# Reshaping a nanobody's interface with a DUF3006 family protein

The starting design was a nanobody (VHH) that lay along a strand of its target, a DUF3006 family protein from Planococcaceae. All structures here were modelled, and every effect on binding is a prediction drawn from them, not a measurement.

Target: MRDTMTKYTIDRMEDGYYVLLDREDEEQEWLLPVTAVIGDVEEGDIVSVTVCETEENRTYELTRHEEERKAQEDYVRQLLEKLQKKNKKDV

Starting nanobody: QVQLQESGGGLVQAGESLRLSCAASGGTSSLEAMGWFRQAPGKEREFVASIRWSDGRRYAMDFVKGRFTISRDNSKNTLYLQMNSLKPEDTAVYYCAASLSSSGYPLEGGYNYWGQGTQVTVSS

A model of the two together, with the target as the first chain:
Amino acid sequence: MRDTMTKYTIDRMEDGYYVLLDREDEEQEWLLPVTAVIGDVEEGDIVSVTVCETEENRTYELTRHEEERKAQEDYVRQLLEKLQKKNKKDV
Amino acid sequence: QVQLQESGGGLVQAGESLRLSCAASGGTSSLEAMGWFRQAPGKEREFVASIRWSDGRRYAMDFVKGRFTISRDNSKNTLYLQMNSLKPEDTAVYYCAASLSSSGYPLEGGYNYWGQGTQVTVSS
């Protein structure tokens, strides 16, 4: 599972492709054919990609990182709450 | 009218590298995107990679990740495709394409001008 440490954001699905934003190179978009993707994913998901090759085809197993997505959302919310609480005490 | 001139194709051994070039001339001030497609014998032409000309954003099929690098020279209106670690399955005619009206997405119909293609043959 080499690519489990590399994460992508599913930006959109267009014309039979998932368009993945490379979280390490924001100017690069990667295209995966929808018909070759295994996994229950949607736009906005943070995913890792495992490439599965056989003699006959290449498939992509996408794994959602819901906990990582939620952790980032929680961190931002907690930061905003701290800023709001500090402002209240200074009133 | 935009004219596209490809160069750099040829015969190489598996594991070797090639660099394709595509020079655009003519009405190039309105270029919005340039890209590479390829067509293997008996197969449909497929998207490889492209660059949006306004900001350099790159689009690429995952099958080339780590092996092919698309780049450009804005001053010369020239597109490049550096192909490393070539495999026999990369054997195809490679076409340069240019668009005056699309963002460089992989649809063939978004490209207005096409080169005549350059043959890349990778022997094992």

Numbering runs sequentially along each chain rather than by an antibody scheme. Binder Arg58 in CDR2 and framework residues Ala60 and Asp62 formed backbone hydrogen bonds with target Glu27, Glu29 and Leu31. Binder Arg57 and Arg58 faced acidic side chains, while CDR3 rested against target Glu14, Asp15, Tyr17 and Leu31.

## The CDR3 periphery

The first candidate, p.Ser102Ala + p.Asn112Asp, was predicted to bind about as well as the start and was not kept. Neither position touched the target steadily before or after, although binder Phe63 gained a contact with the target's own Arg58.

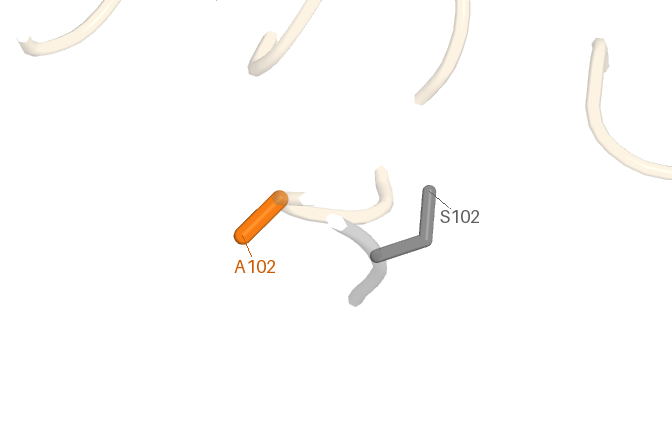
The p.Ser102Ala site, with the old side chain gray and the new one orange; target residues, blue in close-ups, are too distant to appear. Here and below, any dashes link polar atoms that lie close in one sampled model; the text follows the consensus of the predictions, so the two can differ.

## The acidic patch and the surface around target Leu31

With p.Arg57Lys, predicted affinity decreased. Binder Arg57 had formed a salt bridge with target Glu29 and a hydrogen bond to the Glu26 backbone, whereas the lysine variant could not be placed reliably. Lysine keeps the charge, so arginine's reach and forked hydrogen-bonding group may have mattered.

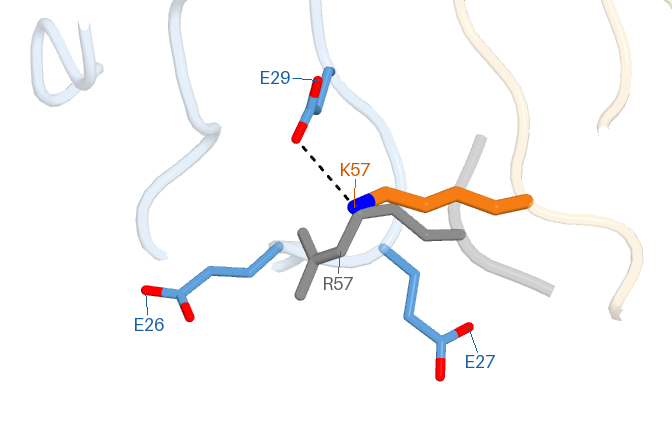
The p.Arg57Lys change beside target Glu26, Glu27 and Glu29.

The pair p.Pro106Asn + p.Asn112Asp came out behind in the prediction. Binder Pro106 had rested on target Tyr17 and Leu31, and the new binding mode was uncertain. Because p.Asn112Asp had appeared in a neutral pair, a polar asparagine facing this hydrophobic surface was the likelier cause.

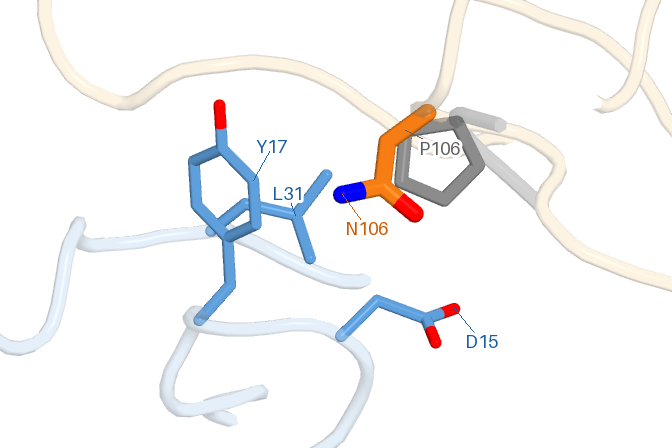
The p.Pro106Asn change near target Asp15, Tyr17 and Leu31.

Next, p.Arg58Lys gave a poorer predicted binder. Binder Arg58 had made salt bridges with target Asp25 and Glu27 and a hydrogen bond to Gln28. With lysine, no dependable arrangement emerged, perhaps because one amino group cannot serve so many partners.

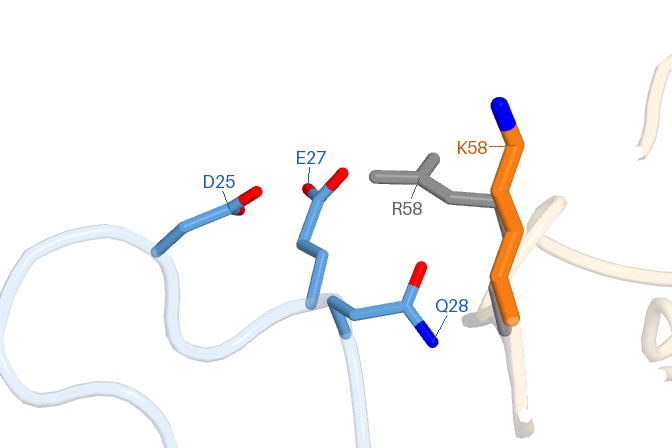
The p.Arg58Lys change beside target Asp25, Glu27 and Gln28.

The predicted effect of p.Arg58Met was negative. Methionine is long but uncharged and cannot form those salt bridges, though the model was too uncertain to show what it did instead.

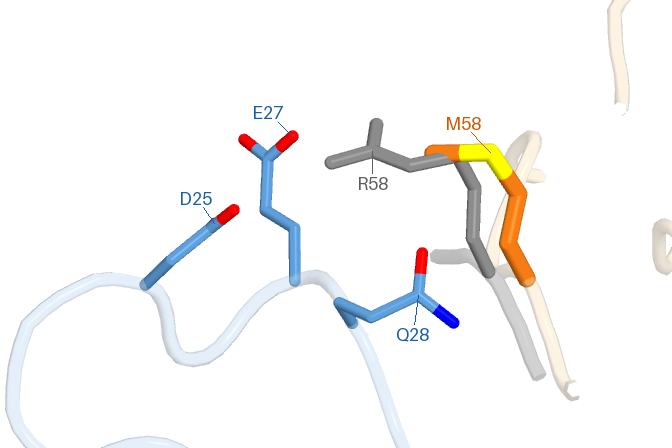
The p.Arg58Met change with target Asp25, Glu27 and Gln28.

The candidate p.Arg58Tyr + p.Pro106Met was predicted to bind worse. It gave up both the arginine's charge and the proline that lay against target Tyr17 and Leu31. Its placement was unresolved, and the two effects could not be separated.

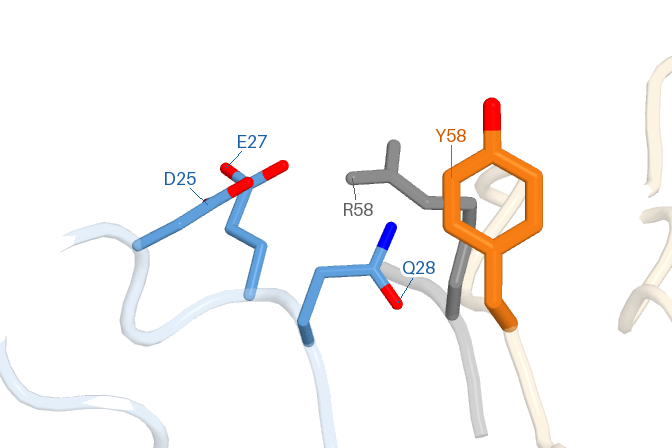
The p.Arg58Tyr change near target Asp25, Glu27 and Gln28.

For p.Arg57Asn + p.Tyr59His, predicted affinity decreased. Both original residues had leaned on target Glu29, and their replacements had no trustworthy contacts to inspect. Losing the salt bridge to a short, neutral asparagine plausibly contributed.

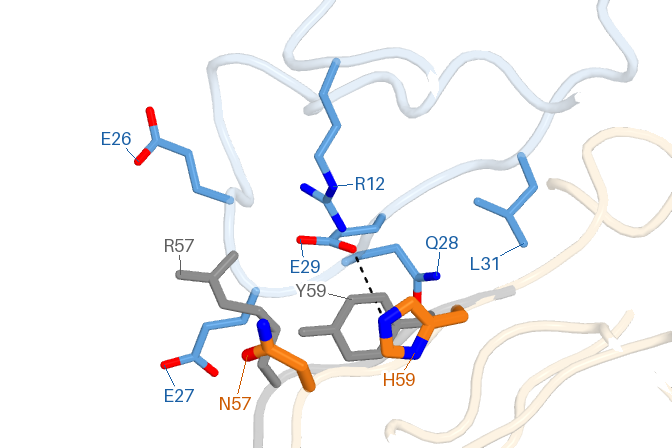
The p.Arg57Asn + p.Tyr59His changes, with target residues including Glu26, Glu29 and Leu31.

Combining p.Arg58Lys + p.Tyr105Leu produced a poorer predicted binder. Binder Tyr105 had touched target Glu14, but the altered complex could not be modelled with confidence. Since p.Arg58Lys was unfavorable alone, this said little about leucine. The start remained the best design so far.

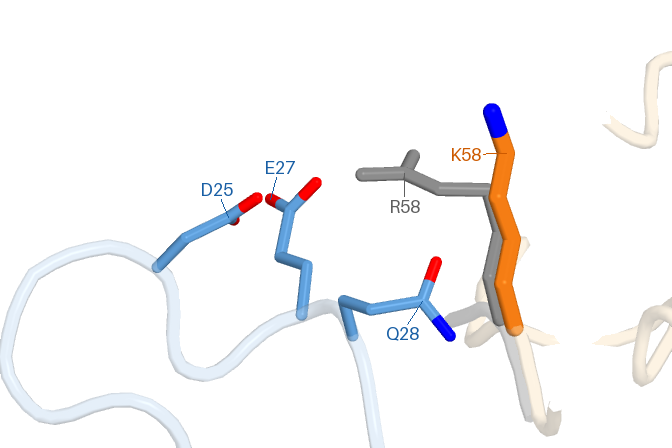
The p.Arg58Lys change facing target Asp25, Glu27 and Gln28.

## The loop around target Asp15 and its neighbors

With p.Ala33Val + p.Gly104His, the nanobody was predicted to bind far better, and this became the best design so far. Binder Gly104 had lacked a stable contact, whereas His104 lay against target Asp15 and hydrogen-bonded to it, a natural role for an imidazole beside a carboxylate. Binder Phe63 also gained a contact with target Arg58, and binder Tyr105 with target Leu31. Position 33 in CDR1 made no steady contact either way, so histidine was the more visible explanation, but an indirect contribution from valine could not be excluded.

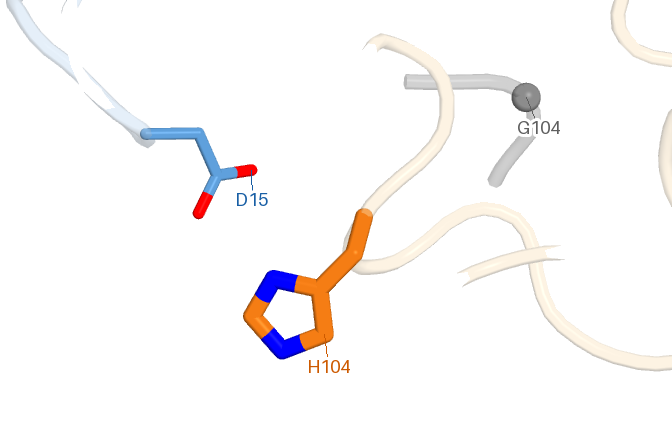
The p.Gly104His change beside target Asp15, with the old binder laid onto the new pose.

Adding p.Tyr59Leu + p.Pro106Ala increased predicted affinity, and both changes were carried forward. Binder Leu59 kept tyrosine's contact with target Glu29 and also reached Leu31, as did binder Met61. Binder Ala106 touched only target Tyr17, where proline had also met Asp15 and Leu31. Binder Arg57 lost its packing against target Glu29, and binder Tyr105 lost a hydrogen bond to target Glu14 and its contact with Leu31. A better aliphatic fit around Leu31 may have outweighed these losses, though neither change was tested alone.

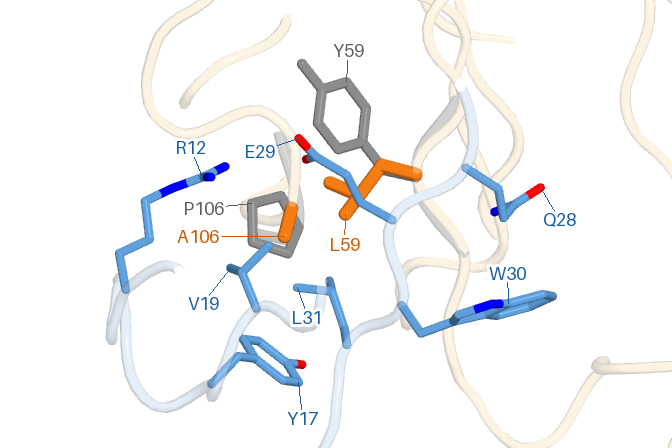
The p.Tyr59Leu + p.Pro106Ala changes, with target residues including Tyr17, Glu29 and Leu31.

The pair p.Tyr105Trp + p.Leu107Thr came out level in the prediction and was set aside. Binder Tyr105 by then had no steady partner, and tryptophan only grazed target Arg12, Glu14 and Glu29. Threonine rested on target Asp15 as leucine had, suggesting some latitude at position 107.

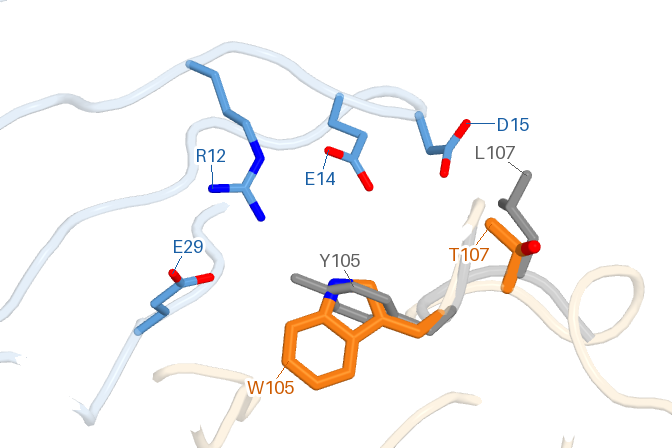
The p.Tyr105Trp + p.Leu107Thr changes near target Arg12, Glu14, Asp15 and Glu29.

After p.Ala106Ser, predicted affinity was essentially unchanged, so alanine stayed. Its packing against target Tyr17 gave way to faint contacts with Glu14, Tyr17 and Leu31, and binder Arg58 stopped packing against target Gln28. The site apparently tolerated another small side chain.

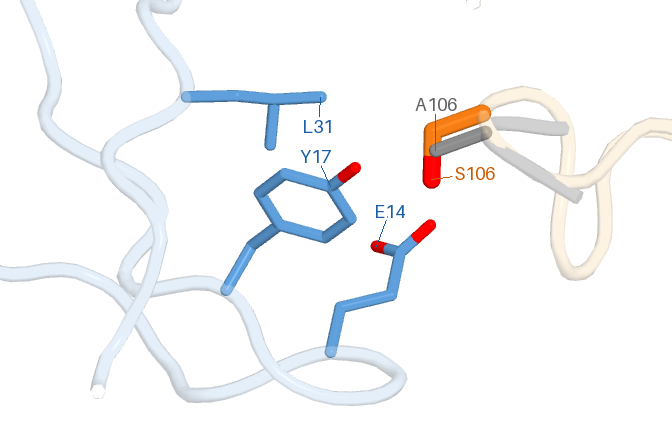
The p.Ala106Ser change beside target Glu14, Tyr17 and Leu31.

The single change p.Tyr105Ile gave a better predicted binder, which became the best design so far. Neither side chain held a steady contact with the target, so the contacts did not explain the gain.

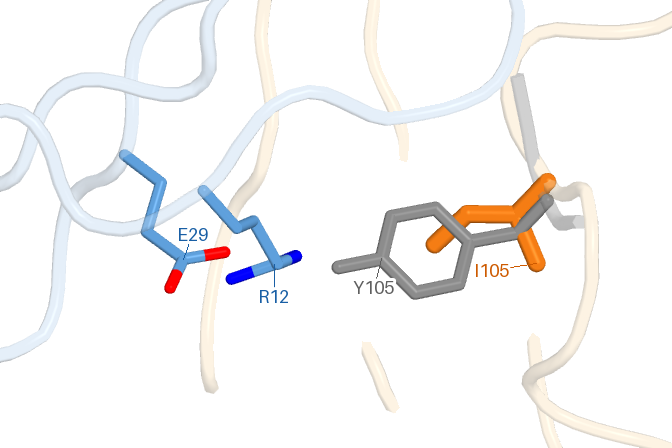
The p.Tyr105Ile change near target Arg12 and Glu29.

## The paired strand and the adjoining CDR3

The predicted effect of p.Leu59Val was neutral, and leucine was retained. Valine touched the same target residues, Glu29 and Leu31, so a shorter branched side chain seemed sufficient.

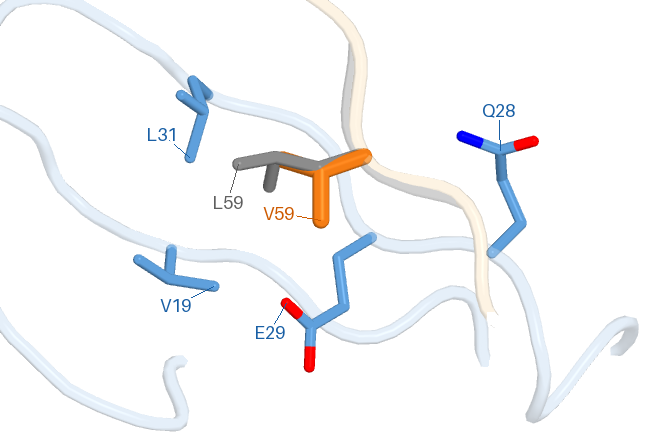
The p.Leu59Val change with target Val19, Gln28, Glu29 and Leu31.

The double reversion p.Leu59Tyr + p.His104Gly was predicted to bind far worse. Binder positions 59 and 61 both lost touch with target Leu31, and glycine merely brushed target Glu14 and Asp15, without histidine's hydrogen bond. This fitted a role for both sites without revealing the share of each.

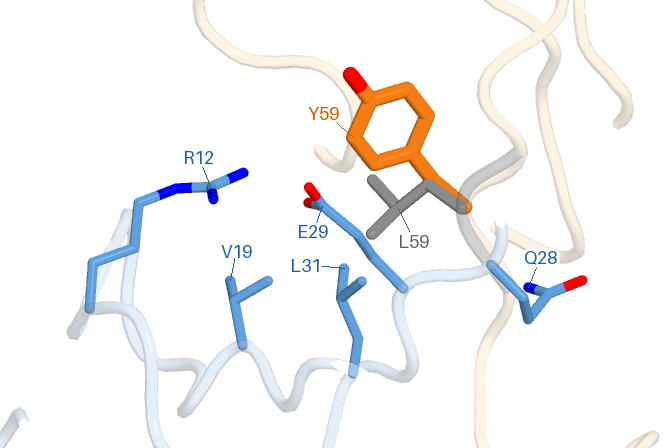
The p.Leu59Tyr change, with target residues including Val19, Glu29 and Leu31.

The candidate p.Arg58Gly came out behind in the prediction. Glycine preserved the backbone hydrogen bonds to target Glu27 and Glu29 but lost the salt bridges to Asp25 and Glu27 and the hydrogen bond to Gln28. This suggested that the arginine side chain contributed beyond strand pairing, although glycine's flexibility could also have carried a cost.

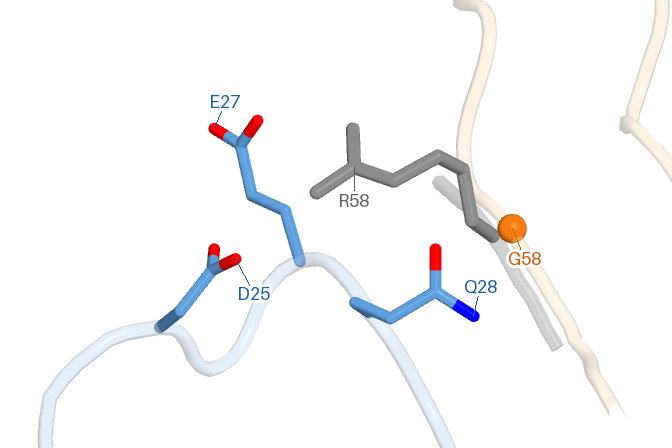
The p.Arg58Gly change beside target Asp25, Glu27 and Gln28.

With p.His104Ile + p.Ala106Gly, predicted affinity decreased. Isoleucine, whose side chain cannot hydrogen-bond, lost histidine's hold on target Asp15. Glycine gave up alanine's contact with target Tyr17 and only skimmed Leu31. Either loss could have been responsible.

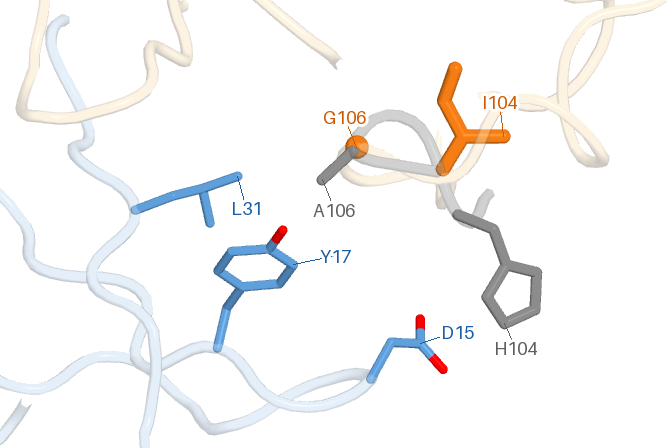
The p.His104Ile + p.Ala106Gly changes near target Asp15, Tyr17 and Leu31.

The combination p.Leu59Ala + p.Leu107Phe was predicted to bind about as well as the best design so far and was not adopted. Alanine scarcely reached target Glu29 and Leu31, where leucine had packed, and binder Met61 lost its contact with Leu31. Phenylalanine kept leucine's contact with target Asp15, while binder His104 gained a backbone hydrogen bond to target Glu14. Gains and losses may have cancelled.

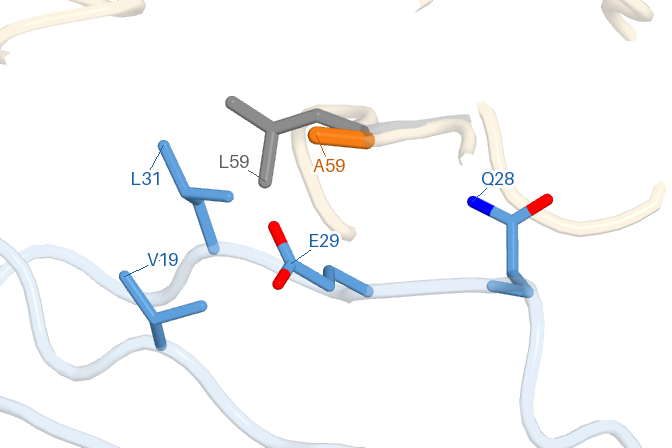
The p.Leu59Ala change with target Val19, Gln28, Glu29 and Leu31.

## The interface as a whole

The best design overall carried p.Ala33Val + p.Tyr59Leu + p.Gly104His + p.Tyr105Ile + p.Pro106Ala. It was predicted to bind far better than the start, with a confidently modelled interface.

Final nanobody: QVQLQESGGGLVQAGESLRLSCAASGGTSSLEVMGWFRQAPGKEREFVASIRWSDGRRLAMDFVKGRFTISRDNSKNTLYLQMNSLKPEDTAVYYCAASLSSSHIALEGGYNYWGQGTQVTVSS

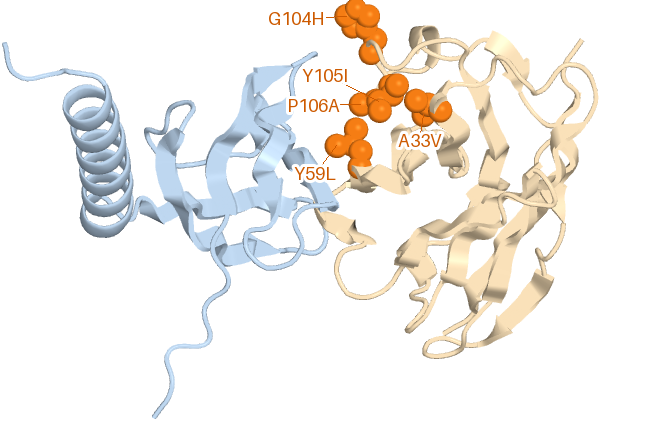
The final complex, with the target pale blue, the binder pale orange and the side chains that differ from the start as orange spheres.

The predictions favored a binder that paired its backbone at positions 58, 60 and 62 with the target strand, supported by framework Phe47 and Met61 on target Leu31 and by binder Lys65 on target Tyr8 and Trp30. Facing the acidic patch, they favored arginine at binder positions 57 and 58.

They also favored an aliphatic residue such as leucine or valine at binder position 59, histidine at 104 against target Asp15, and a small residue such as alanine or serine at 106, although these preferences rested partly on paired changes. Isoleucine was preferred to tyrosine at 105 for no visible reason, and 107 appeared tolerant.

The predictions argued against replacing either arginine, even with lysine, and against combinations that removed His104 or placed asparagine at 106.